Client: My target is a polymerase nucleotidyl transferase domain-containing protein from Chloroflexota, possibly just one domain of it.

Target sequence: MNPILQKLQSKAIADYCRRWQVVELAVFGSVLRDDFSDESDIDLLLTFDDSAQGTLYEYVLMKEEMEKFLSRDVDLIDRRALQRSKNRIRREDIEQTAKTIFT

Starting nanobody sequence: DVQLQASGGGSVQAGGSLRLSCVASQNIDIFLNMGWYRQVPGSQRERVALIGLKVAIYAGSVEGRFTISRDNAKNSIYLQMNNLKPEDSAVYYCRAVGETEYWGQGTQVTVSS

Co-folded model of the target and the binder:
């Protein structure tokens, strides 16, 4: 199993999601494919609780925490923002290939 | 093993100021983040402020009055609390997230009218 995926399935991730009001965390992109490398970013798709009110500062802190935990650059995507994207091909590819890690 | 020592609590009149300190037994660079929480008896601990590498965030009830800061050379974080109100009375806890969660012993803040 990919070491990044092993870390993402840990208790620390459940704690992270609880602390940041994330009700679903999924991974997508190269981490799930054979072309994943040590230089690849980790792409994460997050669904927030309806009561969550994130600011830009909260996003930066969430990103910092995950990057430090994984020792990798990450890209955090809000599922609601993905669903509003005009790039239908990318949106559908992500939604169809994303692997849910935490609910 | 990580130990956190919180200090700086006390009694003040409304409108007063206090500065809390939290000293870690290790370099605070190892933590994913640090922060301050508070608790009144019979309630859950509530987040007051968090600090990461670049940014800090605050609970709405304290924004503009409290400032969290870090001093890596002293392995410490601080909470400057200005314009204190009676509803700020609580036990304040320092917290660090690393391999697990680490909590300091609380320091009591009491604000009288």
């Amino acid at each position: 199993m990919n070491p990044i995926l092993q870390k993402l399935q840990s208790k620390a991730i459940a704690d992270y999601c609880r602390r940041w009001q994330v009700v679903e965390l999924a991974v997508f992109g190269s981490v799930l494919r054979d072309d994943f490398s040590d230089e690849s970013d980790i792409d994460l798709l997050l669904t927030f609780d309806d009561s969550a009110q994130g600011t830009l500062y909260e996003y930066v802190l969430m990103k910092e925490e995950m990057e430090k935990f994984l020792s990798r650059d990450v890209d955090l995507i809000d599922r609601r923002a993905l669903q509003r994207s005009k790039n239908r091909i990318r949106r559908e590819d992500i939604e169809q290939t994303a692997k849910t890690i935490f609910t | 093993d990580v130990q956190l020592q919180a200090s700086g609590g006390g009694s003040v009149q409304a409108g007063g100021s206090l500065r809390l300190s939290c000293v870690a037994s290790q370099n605070i660079d190892i933590f994913l983040n640090m922060g301050w929480y508070r608790q009144v008896p019979g309630s859950q601990r509530e987040r007051v402020a968090l600090i990461g590498l670049k940014v800090a965030i605050y609970a709405g009830s304290v924004e503009g009055r409290f400032t969290i800061s870090r001093d890596n050379a002293k392995n410490s974080i601080y909470l400057q609390m200005n314009n204190l109100k009676p509803e700020d009375s609580a036990v304040y806890y320092c917290r660090a997230v690393g391999e697990t969660e680490y909590w300091g012993q609380g320091t009591q803040v009491t604000v009288s009218s």

Which site are we discussing?

Consultant: A helical surface that mixes charged target residues, such as R19, E64, E65 and K68, with hydrophobic ones, such as W20, V60, L61 and F69. Numbering is sequential along each chain, with no antibody scheme. All structures and binding outcomes here are computed, not measured.

Client: The starting design is the current lead. Are its mutations N33G in CDR1 and L53Q in CDR2 bad news for binding?

Consultant: The start has no reliable docking, so neither old residue has known contacts. Yes, the pair is predicted to be bad news. The mutant also docks uncertainly, and I cannot separate the two effects.

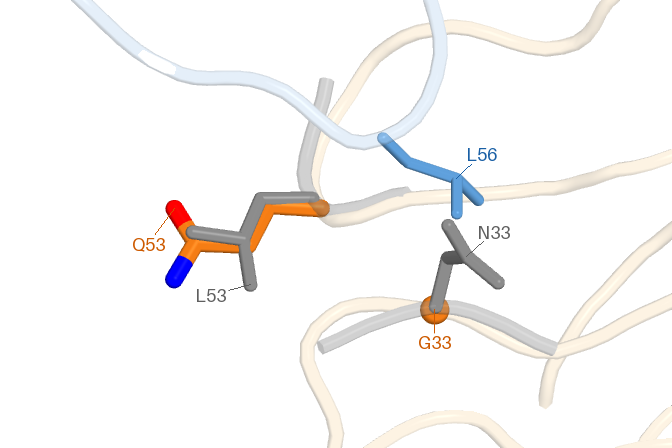
N33G and L53Q near target L56, with the old binder overlaid on the new pose, old side chains gray, new ones orange and target residues blue. Each close-up shows one of several predicted models, with close polar atoms joined by dashes; the description keeps to bonds found in a majority of the models.

Client: Do I30F in CDR1 and V97I in CDR3 weaken the interaction?

Consultant: Yes, the modelled interaction weakens. Both add hydrophobic bulk, but there are no trustworthy contacts to explain the result.

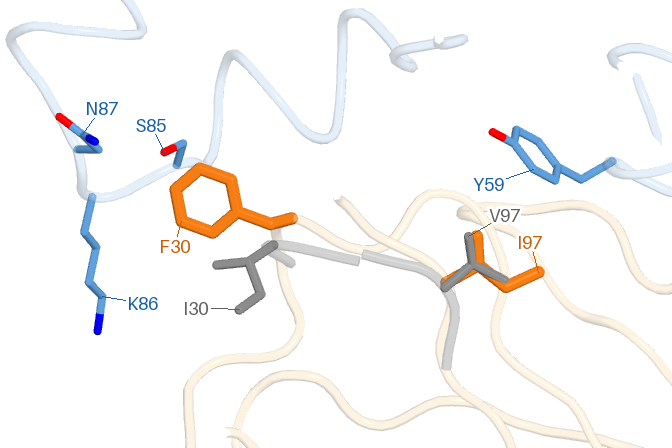
I30F and V97I near target Y59, S85, K86 and N87, with the old binder overlaid on the new pose.

Client: Which direction does binding move with A56I in CDR2?

Consultant: Downward, in the prediction. The binder's placement stays uncertain, and so does the cause.

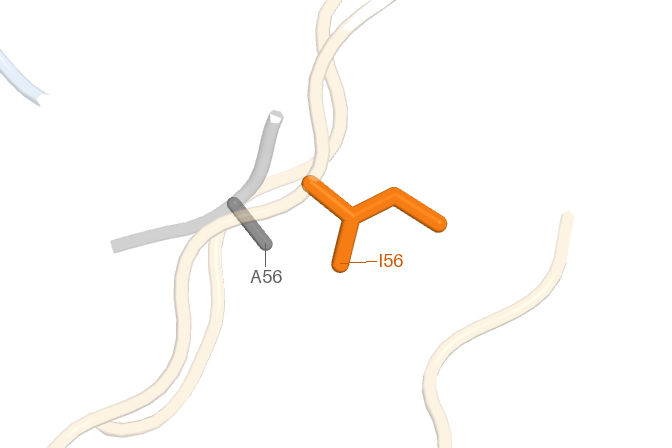
A56I, with no target residue close enough to draw.

Client: Does V55L in CDR2 cost us anything?

Consultant: Yes, predicted binding is lost. The longer side chain brings no settled docking to interpret.

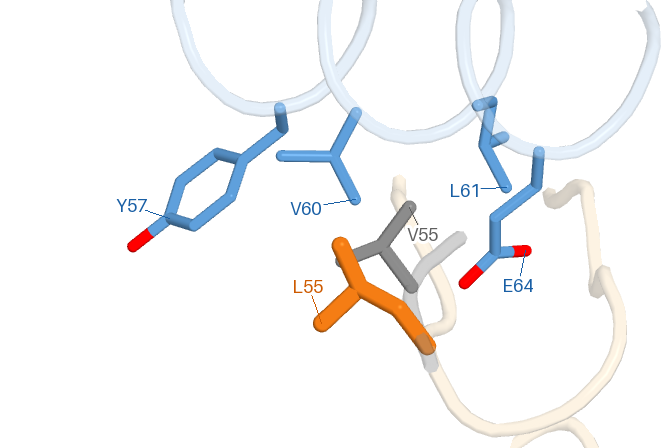
V55L with target Y57, V60, L61 and E64.

Client: Rate L50P in CDR2.

Consultant: Harmful to predicted binding, most likely. Proline restricts the backbone, but without a dependable complex that explanation is a guess.

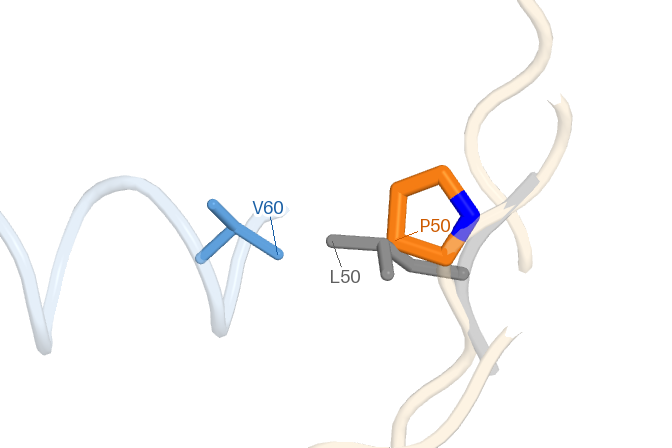
L50P near target V60, with the old binder overlaid on the new pose.

Client: Is L53D, in CDR2 of the starting design, bad news?

Consultant: No, it is very good news: predicted binding improves greatly, and this mutant becomes the current lead. Binder D53 forms a salt bridge with target K68 and a backbone hydrogen bond to target E64. The charge pair probably anchors the loop, outweighing repulsion from that nearby glutamate.

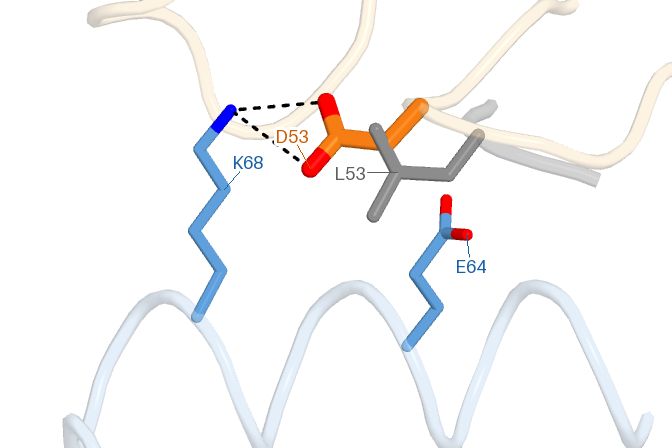
L53D with target E64 and K68.

Client: Binder D53 holds those contacts, while E101 in CDR3 rests against target R19 and forms a salt bridge with it. Do D53M and E101D together weaken the interaction?

Consultant: Yes, severely in the model, and the docking becomes unreliable. Methionine cannot form a salt bridge and aspartate has less reach than glutamate, so either could be responsible.

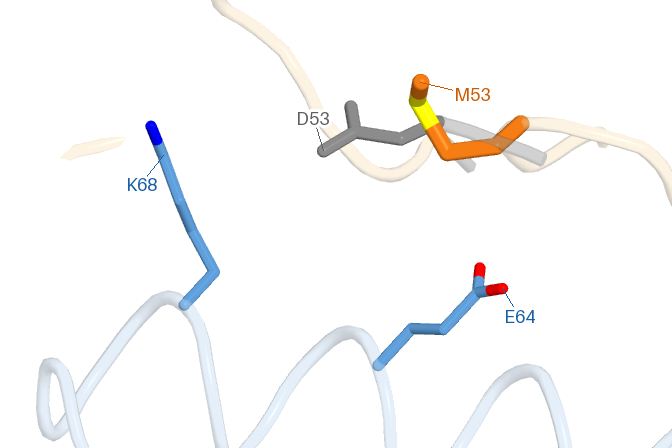
D53M with target E64 and K68.

Client: L32 in CDR1 nestles against target E65, K68 and F69. Which way does binding move with L32T?

Consultant: Sharply downward in the prediction, leaving no clear binding mode. Threonine is shorter and more polar, and probably cannot cover that patch as leucine does.

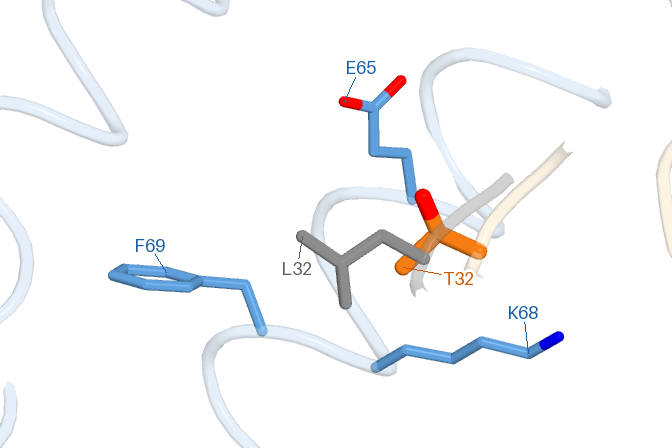
L32T with target E65, K68 and F69.

Client: V97 in CDR3 leans on target R19. Does V97D cost us anything?

Consultant: Yes, much of the predicted binding, along with a credible docking. An acid beside arginine looks attractive, but this spot may need nonpolar contact, and target E65 could repel it.

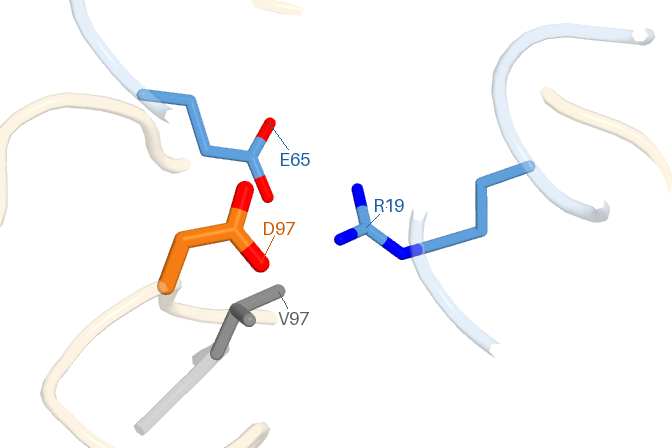
V97D with target R19 and E65.

Client: G52 in CDR2 only grazes target L61 and E64. How do you rate G52F?

Consultant: Very harmful, by prediction. The binder loses its defined placement, probably because there is no room for a ring.

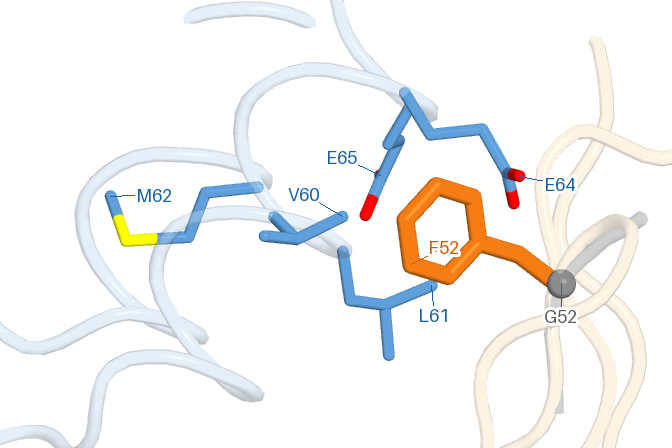
G52F overlaid on the earlier design's pose, with target V60, L61, M62, E64 and E65.

Client: F31 in CDR1 makes a backbone hydrogen bond to target K68. Is F31W bad news?

Consultant: Yes, very bad for computed binding, and no convincing complex remains. A backbone contact does not explain that, though the larger ring might distort the loop.

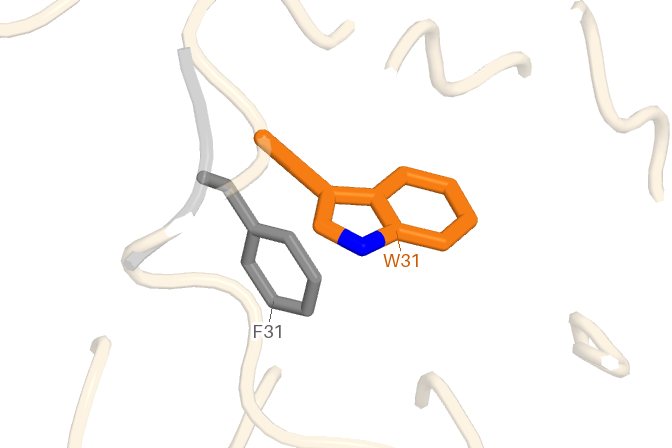
F31W, with no target residue close enough to draw.

Client: Binder D53 pairs with target K68 and bonds through the backbone to target E64. Does D53S weaken the interaction?

Consultant: Yes, it is predicted to weaken. Serine keeps the backbone bond and adds another hydrogen bond to target E64, while binder V55 gains contact with target L61. Those gains apparently do not repay the lost salt bridge.

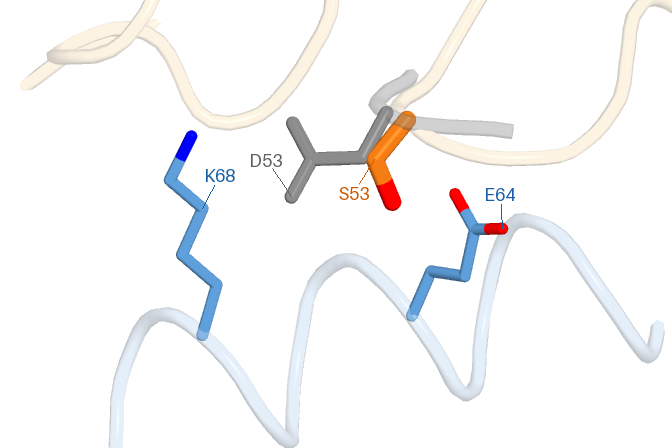
D53S with target E64 and K68.

Client: V55 in CDR2 sits against target V60. Where does binding go with V55T?

Consultant: Upward in the prediction, so the current lead now carries L53D and V55T. Threonine touches target V60 and L61 and makes backbone and side-chain hydrogen bonds to target E64. It likely suits this boundary between greasy and charged surface by keeping valine's shape while offering a hydroxyl, neither of which leucine does.

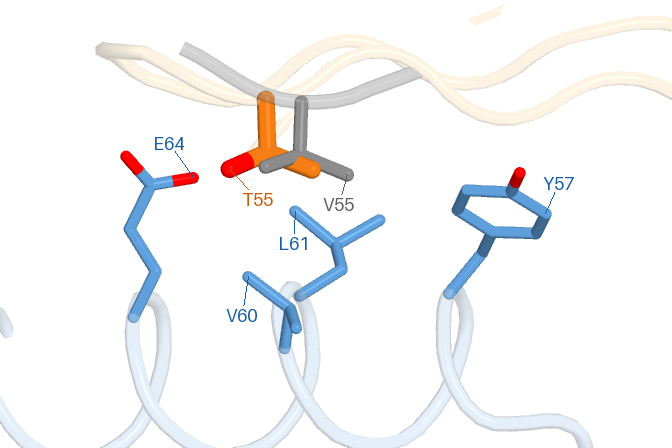
V55T with target Y57, V60, L61 and E64.

Client: Binder L32 still lies against target E65, K68 and F69, and binder G52 skims target L61 and E64. Do L32Y and G52K cost us anything?

Consultant: Yes, the predicted loss is large, and the docking turns uncertain. Both add bulk, so crowding is plausible, but neither can be blamed alone.

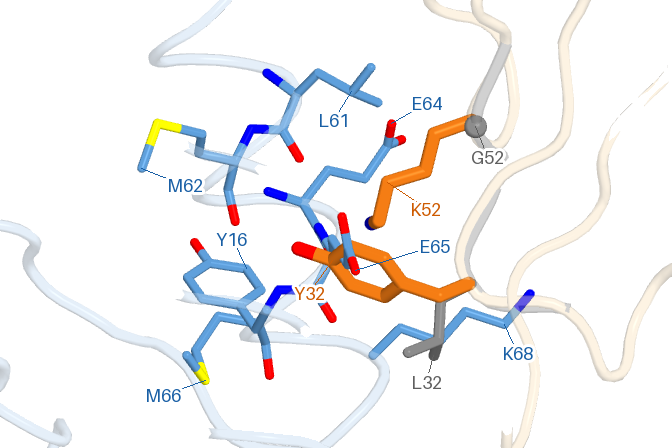
L32Y and G52K overlaid on the earlier design's pose, with target residues including L61, E64, E65 and K68.

Client: L50 in CDR2 contacts target W20 and L61. Rate L50Y.

Consultant: Most likely very harmful to modelled binding. No dependable arrangement survives, perhaps because the rigid ring fits this hydrophobic patch less easily than leucine.

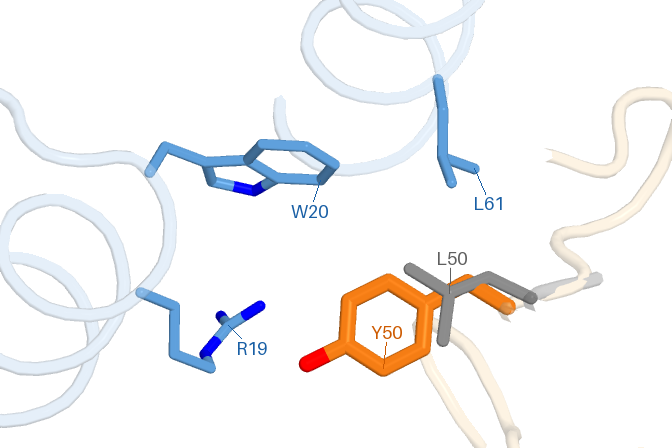
L50Y with target R19, W20 and L61.

Client: L50N replaces that same leucine, and E99D changes a CDR3 residue with no lasting target contact. Is the pair bad news?

Consultant: Yes, predicted binding falls. Binder N50 loses target W20 and only brushes target L61. Reduced hydrophobic contact is a plausible cause, though E99D, still without a steady partner, may contribute.

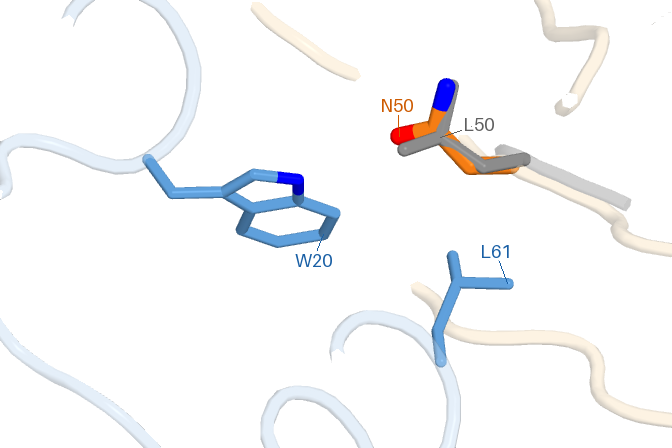
L50N with target W20 and L61.

Client: In CDR1, I30 has no consistent target contact, and N33 hydrogen-bonds to target E65. Do I30D and N33S weaken the interaction?

Consultant: No, the modelled interaction tightens, and both mutations join the current lead. Binder S33 keeps the hydrogen bond and also fits against target E65, while binder D30 finds no regular partner. The smaller serine may allow a closer approach, but the credit belongs to the pair.

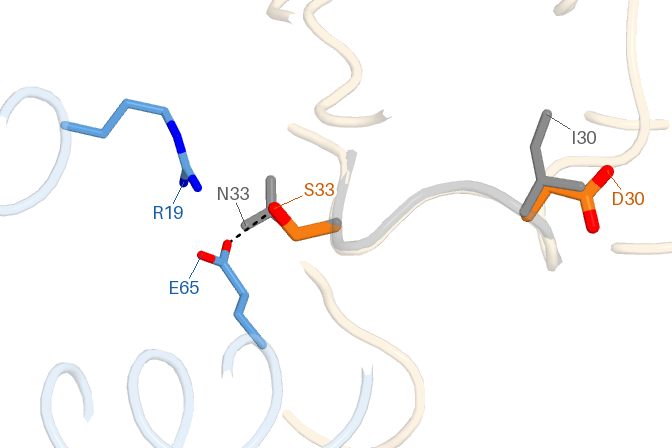
N33S and I30D with target R19 and E65.

Client: Binder L50 now rests on target L61, and binder G52 lightly touches target L61 and E64. Which direction does binding move with L50Y plus G52S?

Consultant: Downward in the prediction, despite new contacts. Binder Y50 meets target R19, W20 and L61, and binder S52 presses on target L61 and hydrogen-bonds to target E64. Binder E101 gains a salt bridge with target R19 but nears the like-charged target D15.

Meanwhile, binder D53 and K54 lose their backbone bonds to target E64, and binder L32 loses target E65. The added bulk seems to displace contacts worth more than those it creates.

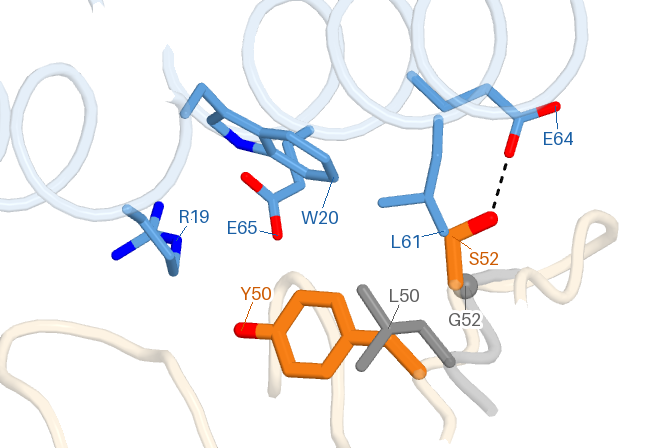
L50Y and G52S with target R19, W20, L61, E64 and E65.

Client: Which design comes out best overall?

Consultant: The one carrying I30D, N33S, L53D and V55T. Its predicted binding is far better than the start's, and its interface is modelled with confidence.

Final sequence: DVQLQASGGGSVQAGGSLRLSCVASQNIDDFLSMGWYRQVPGSQRERVALIGDKTAIYAGSVEGRFTISRDNAKNSIYLQMNNLKPEDSAVYYCRAVGETEYWGQGTQVTVSS

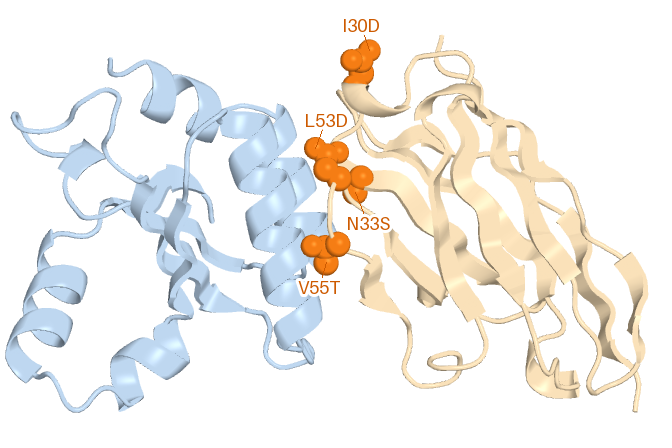
The whole final complex, with the target pale blue, the binder pale orange and side chains that differ from the start as orange spheres.

Client: What does this target want from a binder?

Consultant: In CDR2, the predictions favor aspartate at 53 to pair with target K68, and threonine at 55 to touch target V60 and L61 while bonding to target E64. That glutamate also takes backbone bonds from binder positions 53 to 55. Leucine at binder 50 and glycine at 52 fare best, and binder I57 lies against target Y57, E58 and L61.

In CDR1, they favor leucine at 32 against target E65, K68 and F69, and serine at 33 bonding to target E65, accompanied by aspartate at 30. Binder D29 and F31 add backbone bonds to target K68.

In CDR3, V97 and E101 rest on target R19, although binder R95 brings a like charge close to it. Binder E101 forms a salt bridge with target R18, as framework R47 does with target E58.

The predictions argue against bulkier side chains at binder 31, 50 and 52, threonine at 32, aspartate at 97, and giving up the acid at 53. They favor a compact fit that preserves the contacts to target E64 and K68 over simply touching more surface.